# A nanobody against the fluorescence recovery protein: a helical face and its neighboring loop

## The target and its site

The target is a fluorescence recovery protein (RFP) from Pseudomonadota, in a sequence that may be one domain of the whole. Its cyanobacterial relatives are known for helping to switch off photoprotection by the orange carotenoid protein. The binder is a nanobody, numbered here sequentially along the chain. Structures and outcomes alike were computed from modeled complexes of target and binder; none was measured.

Target sequence: MHDLKWSAAEKKLAHHVFEAALTTELAEIMADFKARAAAITQPQEIWPLQEYLARKQREIDRKYDYRYSQLLFVFGQLIREERVQEAQLAGLSEEKLGYIRRSASL

Starting nanobody: EVQLVESGGGLVQPGGSLRLSCAASGFTSKYYSMAWFRQAPGKEREGVSGINSAYGSTYYADSVKGRFTISSDNAKNTVYLQMNSLRPEDTAVYYCARGLDSGRYVLDEEAYDYWGKGTLVTVSS

Structure prediction before any mutation:
């Protein structure tokens, strides 16, 4: 898996799908933060909100790893989370799609 | 056309300071990682400091923590490396690199598709 080659077309597709998923997830986090902030009524409710943001930052930091050796695992996780559909990756080689499917089933 | 242009290298005495700049142009990605790497003569290139644009987190190699500070000016598409308390072992060619968002792996060379040509920093008495 670490030795798989990525064509220019495959890199362009991966860039697009990865950035689109990240953009959507960050927008969701921002919307949820705004809703949670609007719902607090007591000062002590601020600290759980701070912890929520720190957790989300760590999740994004760990999940969105744009190294070509890791991308098949990244896309597998994004499919498990229903953030990416396999059809969006149809331009990847069948070998890569096979690894992604196995990763998505874990 | 995408470009990364480093500037700010030079000769400085031990204990001195330098500020490196990396001007980026032609990039269209919304989220990115940018980092400074360095390569001393006869050594492998190593990550020095990086920044992730999605959440603004900064990362430092242990050898430079407390001495170097990375920052960005998004309006100028420029990333800076403030290097203080310089030592002879900091002598190297410093490269700016940019890729898509790599999370906490910003100091891994595999994360980067685009590289500048480098700027020489010499720390010598």
């Amino acid at each position: 898996m670490h030795d798989l080659k990525w064509s220019a077309a495959e890199k362009k597709l991966a860039h697009h799908v990865f950035e689109a998923a990240l953009t959507t997830e960050l927008a969701e986090i921002m919307a949820d933060f705004k809703a949670r902030a609007a719902a607090i009524t007591q000062p002590q409710e601020i600290w759980p909100l701070q912890e929520y943001l720190a957790r989300k930052q760590r999740e994004i930091d760990r999940k969105y790893d744009y190294r070509y050796s890791q991308l098949l695992f990244v896309f597998g996780q994004l499919i498990r989370e229903e953030r990416v559909q396999e059809a969006q990756l149809a331009g990847l080689s069948e070998e890569k799609l096979g690894y992604i499917r196995r990763s998505a089933s874990l | 056309e995408v470009q990364l242009v480093e500037s700010g290298g030079g000769l400085v005495q031990p204990g001195g300071s330098l500020r490196l700049s990396c001007a980026a142009s032609g990039f269209t990605s919304k989220y990115y990682s940018m980092a400074w790497f360095r390569q001393a003569p006869g050594k492998e290139r190593e990550g020095v400091s990086g920044i992730n644009s999605a959440y603004g987190s900064t990362y430092y190699a242990d050898s430079v923590k407390g001495r170097f500070t990375i920052s960005s000016d998004n309006a100028k598409n420029t990333v800076y490396l403030q290097m203080n308390s310089l030592r002879p072992e900091d002598t190297a060619v410093y490269y700016c690199a940019r890729g898509l968002d790599s999370g906490r792996y910003v100091l891994d060379e595999e994360a980067y598709d685009y590289w500048g040509k480098g700027t020489l920093v010499t720390v010598s008495s």

The site joined a helical face to a loop. The target's helices offered nonpolar side chains, including Leu22, Leu26 and Ile60, among polar or charged ones such as His15, Glu19 and Asp61. The loop from Tyr64 to Arg67 added aromatic rings and charges of both signs. In the starting model, the binder's CDR1 lay near Glu19 and Leu22, its CDR2 near Gln57 and Ile60, and its long CDR3 ran along the loop.

## The middle of CDR3 and its neighbors

Trial 1 made the edit D101L, in the middle of the binder's CDR3. It scored above the starting design and became the current lead. Asp101 had sat against the target's Leu22 while its backbone hydrogen-bonded with the backbone of Tyr66, and Leu101 kept both contacts. The likely gain was in character: a nonpolar side chain suits Leu22 better than a charged one.

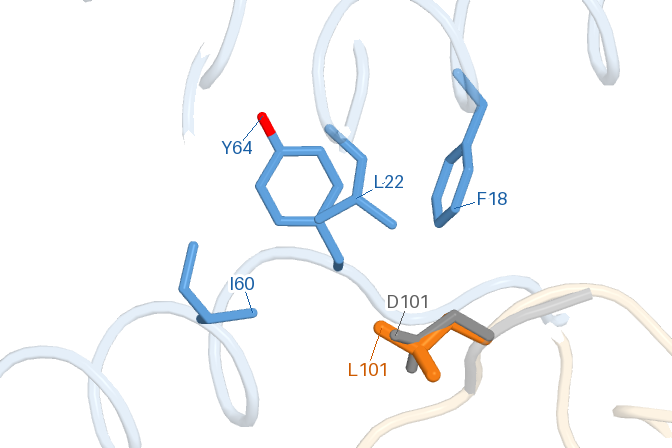
D101L beside target residues Phe18, Leu22, Ile60 and Tyr64, with the old side chain in gray, the new one in orange and the target's residues in blue. The close-ups each come from a single predicted structure, whose polar contacts are dashed; the text counts only contacts that most of the models share.

Trial 2 paired Y31W in CDR1 with Y55R in CDR2. The pair scored level with the current lead, which stayed in place. Trp31 still covered Leu22 and Leu26 but lost Tyr31's contact with Thr23 and its backbone hydrogen bond to Glu19. Arg55 gave up Ile60 and gained a salt bridge with Asp61. That attraction between opposite charges may have offset the losses, though the edits were not separated.

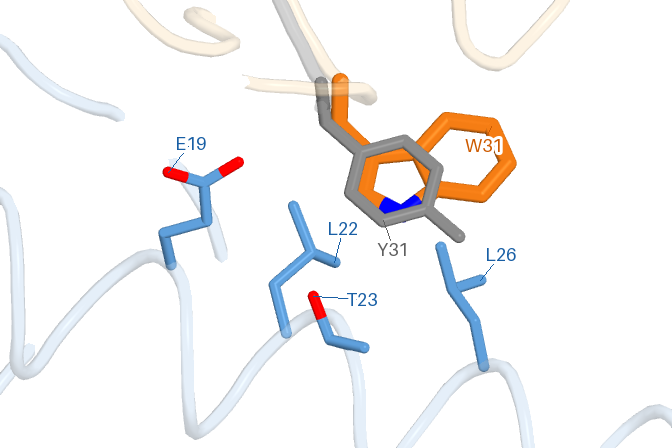
Y31W beside target residues Glu19, Leu22, Thr23 and Leu26.

Trial 3 made the edit Y105Q, further along CDR3. It too was predicted to perform about as well as the current lead, and was not carried forward. Tyr105 had rested on the target's Asp65 and Arg67; Gln105 kept only Arg67. An aromatic ring was apparently not essential here.

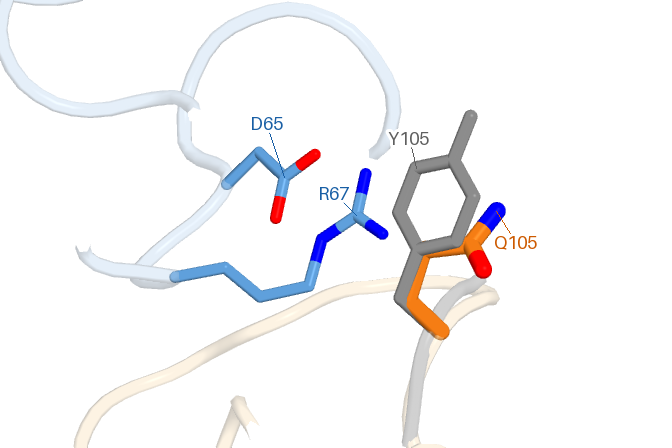
Y105Q beside target residues Asp65 and Arg67.

## The far end of CDR3

Trial 4 made the edit A111F. It was expected to hurt badly, and the current lead stood. Ala111 had only grazed the target's Tyr66 and Arg67. With Phe111 the model gave no trustworthy placement, so its new contacts cannot be read. A plausible reason is size: a large ring may not fit where a methyl group had sat close to the loop.

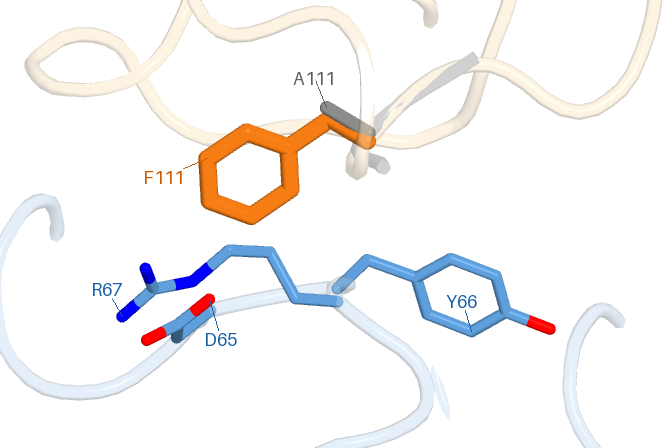
A111F beside target residues Asp65, Tyr66 and Arg67.

Trial 5 combined K30N in CDR1 with D113L near the end of CDR3. The pair fell far below the current lead in silico and was dropped. Lys30 had offered a backbone hydrogen bond to Glu19, while Asp113 had hydrogen-bonded to His15 and Tyr68 and also lain against Tyr68. Neither replacement was placed reliably. Leucine cannot replace the hydrogen bonds of an aspartate side chain, but this trial alone could not divide the blame.

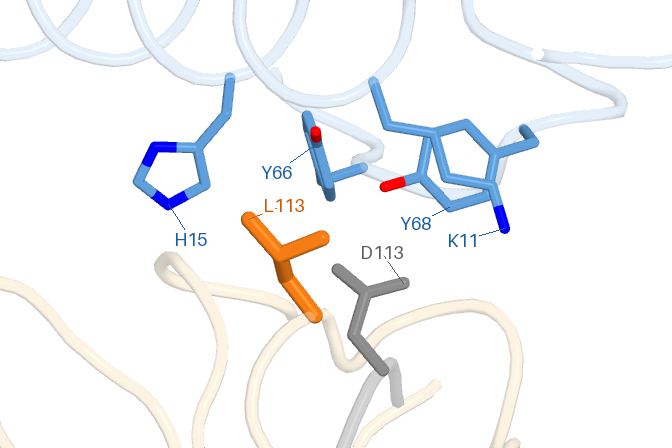
D113L beside target residues Lys11, His15, Tyr66 and Tyr68.

Trial 6 tested D113L by itself. It again underperformed the current lead by a wide margin, so the lead was unchanged. The same contacts with His15 and Tyr68 were at stake, and Leu113 again had no dependable pose. The edit was therefore enough to cause a large predicted loss without K30N, whose own effect remained unknown. The likely cause was the loss of a polar, charged group beside polar partners.

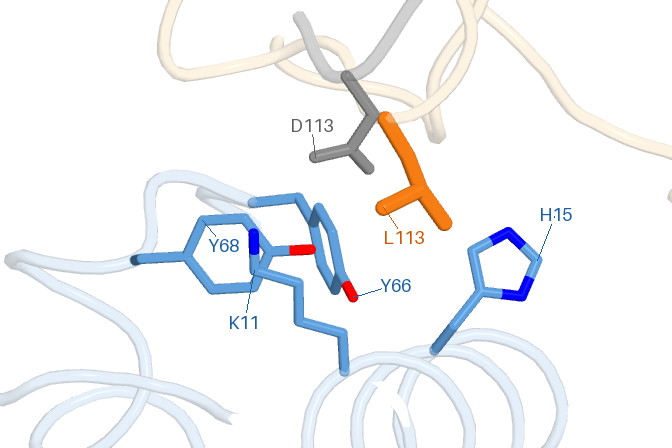
D113L, as a single edit, beside target residues Lys11, His15, Tyr66 and Tyr68.

## Positions 100 and 101 against the helices

Trial 7 made the edit L101Y. It scored about even with the current lead, which was kept. Leu101 had covered Leu22 and shared a backbone hydrogen bond with Tyr66. Tyr101 still touched Leu22, reached Ile60 and Tyr64, and hydrogen-bonded to Asp61, but the backbone bond with Tyr66 was no longer seen. The new contacts may simply have balanced the lost one.

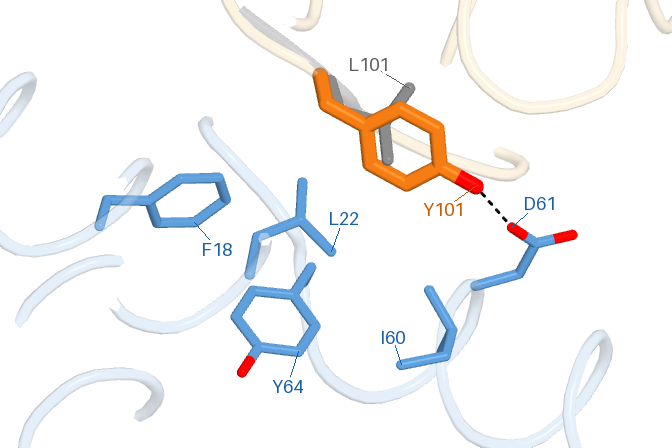
L101Y beside target residues Phe18, Leu22, Ile60, Asp61 and Tyr64.

Trial 8 made the edit L100I, one position earlier. No real change was predicted, and the current lead remained. Both side chains nestled against the target's His15, Phe18 and Tyr66, as might be expected of two nonpolar groups of equal size. Elsewhere, Asp113 lost its hydrogen bond to His15, with no clear effect on the outcome.

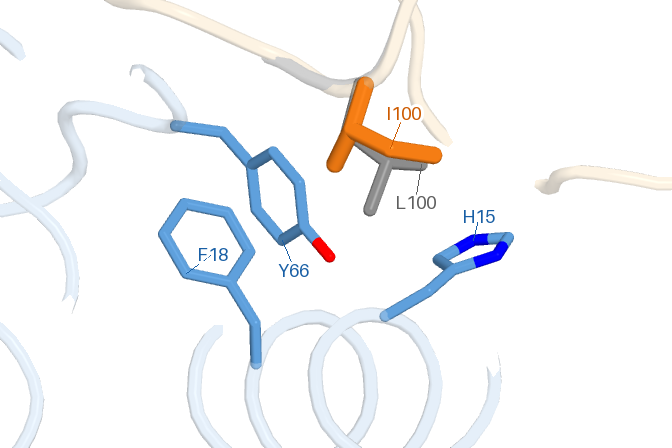
L100I beside target residues His15, Phe18 and Tyr66.

Trial 9 joined Y55N in CDR2 to L100S in CDR3. Together they matched the current lead without displacing it. Tyr55 had covered Gln57, Ile60 and Asp61 and hydrogen-bonded to Asp61; Asn55 kept that bond and added others to Gln57, but lost Ile60. Ser100 exchanged contact with Phe18 for a hydrogen bond to His15. Around them, Tyr31 gained a hydrogen bond to Thr23, while Leu101 lost Leu22. New polar contacts may have made up for lost nonpolar ones.

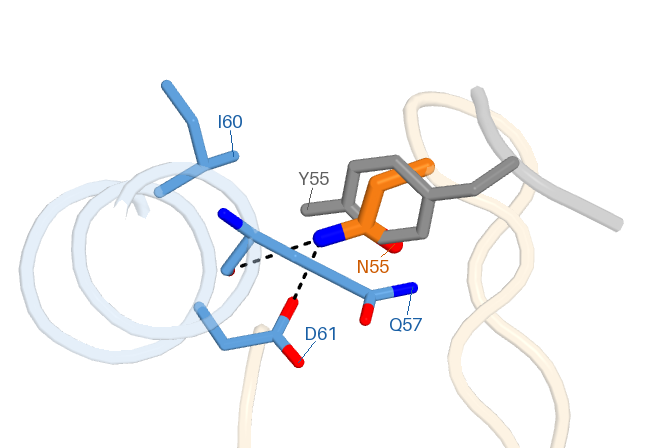
Y55N beside target residues Gln57, Ile60 and Asp61.

## CDR2 and the tip of CDR3

Trial 10 paired Y55F with G103D in CDR3. The pair scored below the current lead and was not kept. Phe55 lacks the hydroxyl that Tyr55 could use in hydrogen bonding, and Asp103 brought a negative charge to a spot where Gly103 had lightly touched Asp61 and Tyr64. Repulsion from Asp61 is one possible reason, but neither new side chain was placed with confidence and the two effects cannot be told apart.

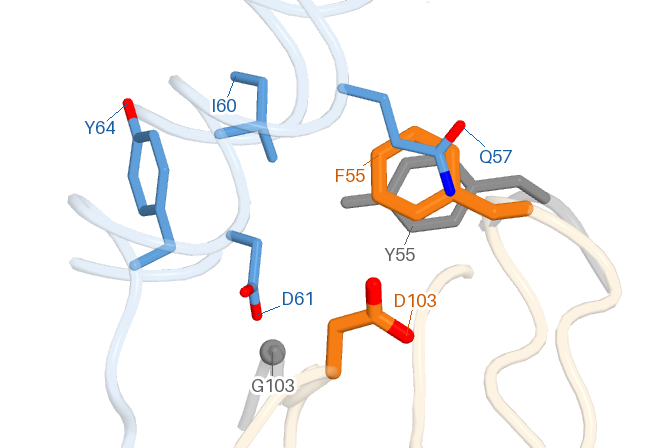
Y55F and G103D beside target residues Gln57, Ile60, Asp61 and Tyr64.

Trial 11 paired Y55W with S102R. It outperformed the current lead by a large margin in silico and replaced it. Trp55 stayed on Gln57 and Ile60 and kept a hydrogen bond to Asp61. Ser102 had barely met the loop, whereas Arg102 hydrogen-bonded to the backbone of Tyr66. The longer, polar side chain probably helped by reaching the loop, but the credit belongs to the pair. Nearby, Ser29 gained a hydrogen bond to Glu19, as Tyr31 lost its own.

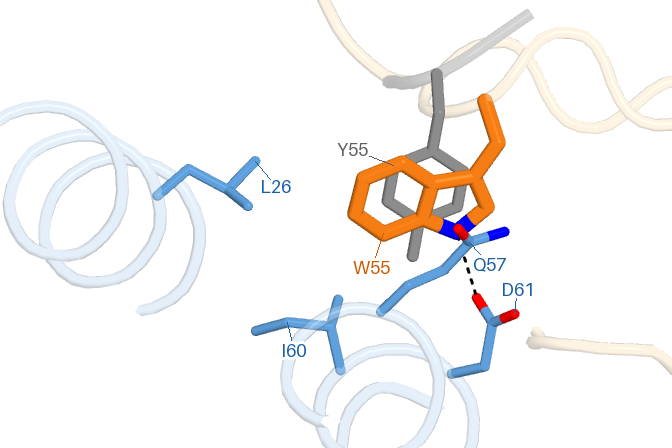
Y55W beside target residues Leu26, Gln57, Ile60 and Asp61.

## CDR1 beside Glu19

Trial 12 paired S29D with Y31W, both in CDR1. It was expected to hurt, and the current lead held. Ser29 had hydrogen-bonded to Glu19; Asp29 hardly met it, plausibly because the two carry like charges. Trp31 kept Leu22 and Leu26 and gained contacts with Glu19 and Thr23, yet these did not rescue the design. Trp55 also lost its hydrogen bond to Asp61.

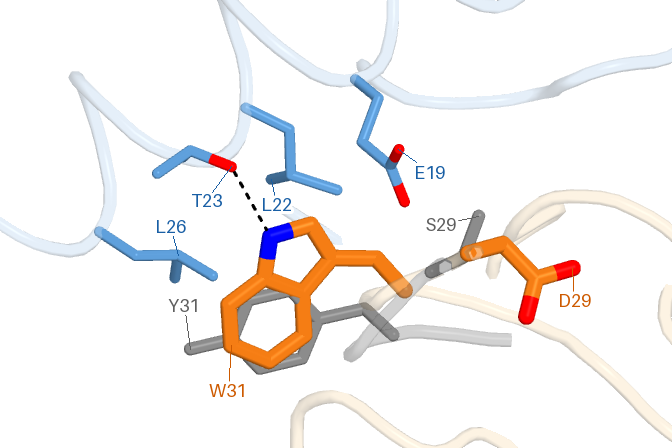
S29D and Y31W beside target residues Glu19, Leu22, Thr23 and Leu26.

Trial 13 paired S29G with Y105I in CDR3. It scored far below the current lead and went no further. Gly29 has no side chain to replace serine's hydrogen bond to Glu19, and Ile105 took the place of a tyrosine resting on Arg67. Neither was confidently placed. The contacts do not explain so large a drop, or show which edit mattered more.

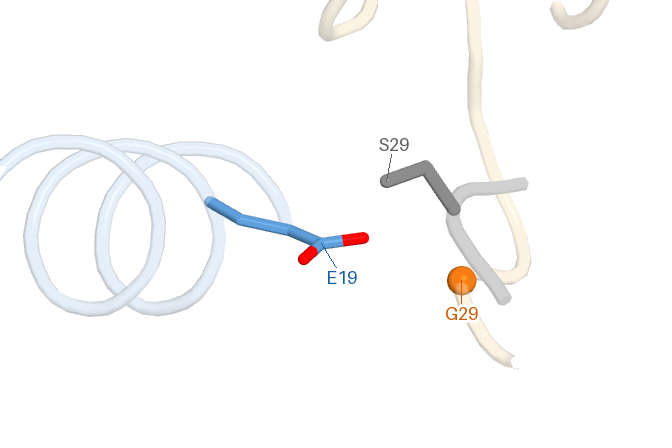
S29G beside target residue Glu19.

## From CDR2 to the end of CDR3

Trial 14 paired W55D with L101E. The result was a steep predicted loss, and the current lead stayed. Trp55 had covered Gln57 and Ile60 and hydrogen-bonded to Asp61; Leu101 had covered Leu22. Both replacements were acids, probably a poor match for acidic Asp61 and nonpolar Leu22. No reliable pose was found for either, and their shares of the loss are unknown.

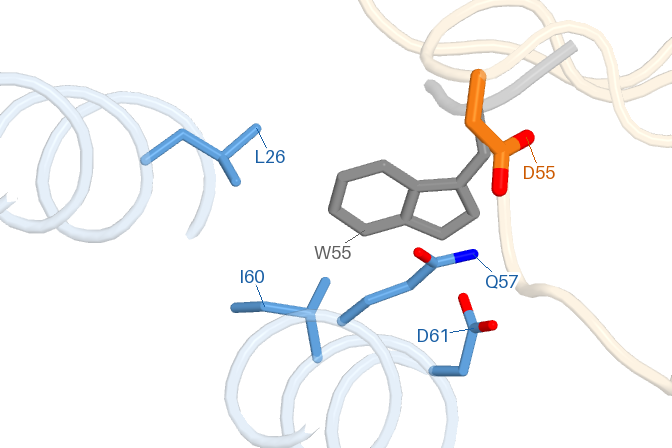
W55D, laid onto the earlier design's pose, beside target residues Leu26, Gln57, Ile60 and Asp61.

Trial 15 paired L100V with E110L. It underperformed the current lead heavily in silico and was rejected. Val100 kept His15, Phe18 and Tyr66, losing only Glu19. Glu110 had lain against Arg67 and Ser69, with hydrogen bonds to Ser69 and to the backbone of Tyr68 and Ser69; Leu110 held no lasting contact. Losing that polar, charged group is the likelier cause, although E110L was never tried alone.

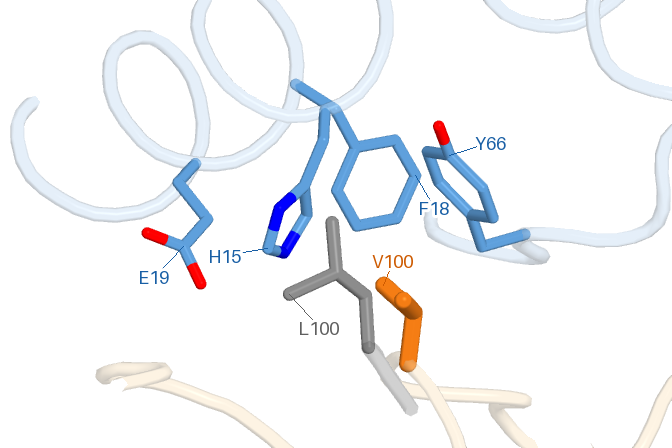
L100V beside target residues His15, Phe18, Glu19 and Tyr66.

Trial 16 paired S33A in CDR1 with A111G. It scored above the current lead and took its place. Position 33 had no steady target contact before or after. Gly111 only skimmed Tyr66, Arg67 and Tyr68, which Ala111 had touched more firmly. Meanwhile Asp113 gained a salt bridge with Lys11, and Arg102 settled against Asp65. Those gains fit the better score, but how the edits produced them is unclear.

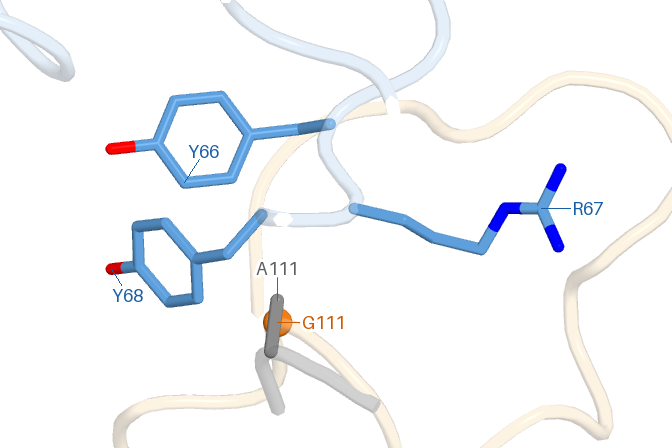
A111G beside target residues Tyr66, Arg67 and Tyr68.

## The finished interface

The overall best was the design from trial 16, carrying D101L, Y55W, S102R, S33A and A111G. It was predicted to be far better than the starting nanobody.

Final nanobody: EVQLVESGGGLVQPGGSLRLSCAASGFTSKYYAMAWFRQAPGKEREGVSGINSAWGSTYYADSVKGRFTISSDNAKNTVYLQMNSLRPEDTAVYYCARGLLRGRYVLDEEGYDYWGKGTLVTVSS

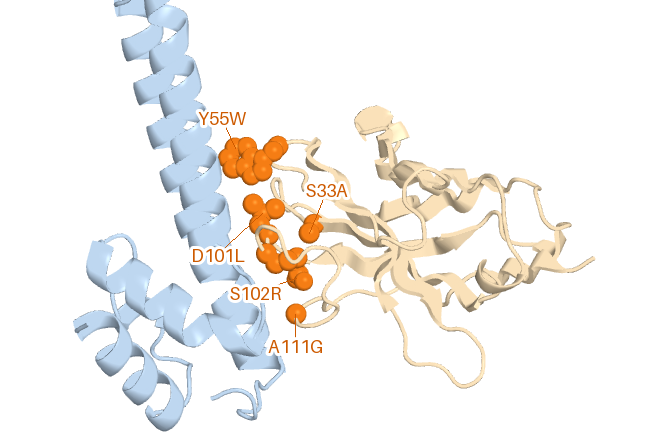
The whole final complex, with the target in pale blue, the binder in pale orange and the side chains that differ from the start as orange spheres.

## What this target wants from a binder

The predictions favor a nonpolar side chain at position 101, against Leu22; tyrosine was tolerated there, while aspartate scored lower and glutamate appeared only in a failing pair. Position 100 was more forgiving: isoleucine matched leucine, and even serine held level alongside Y55N.

At position 55, tryptophan belonged to the strongest designs, covering Ile60 and bonding to Asp61. Arginine and asparagine were tolerated in pairs, whereas phenylalanine and aspartate appeared only in pairs that lost. Arginine at 102 is favored for its reach to the loop, though it was tested only with Y55W.

Toward the end of CDR3, the predictions favor acids. Asp113 is the clearest case, since leucine alone was costly; Glu110 has similar but less certain support. Asp108, never varied, formed a salt bridge with Arg67. Between them, position 111 should stay small: phenylalanine alone hurt badly, and glycine appeared in the best design. In CDR1, Tyr31 served well against Leu22 and Leu26, and added negative charge near Glu19 is best avoided, though that evidence comes from a single pair.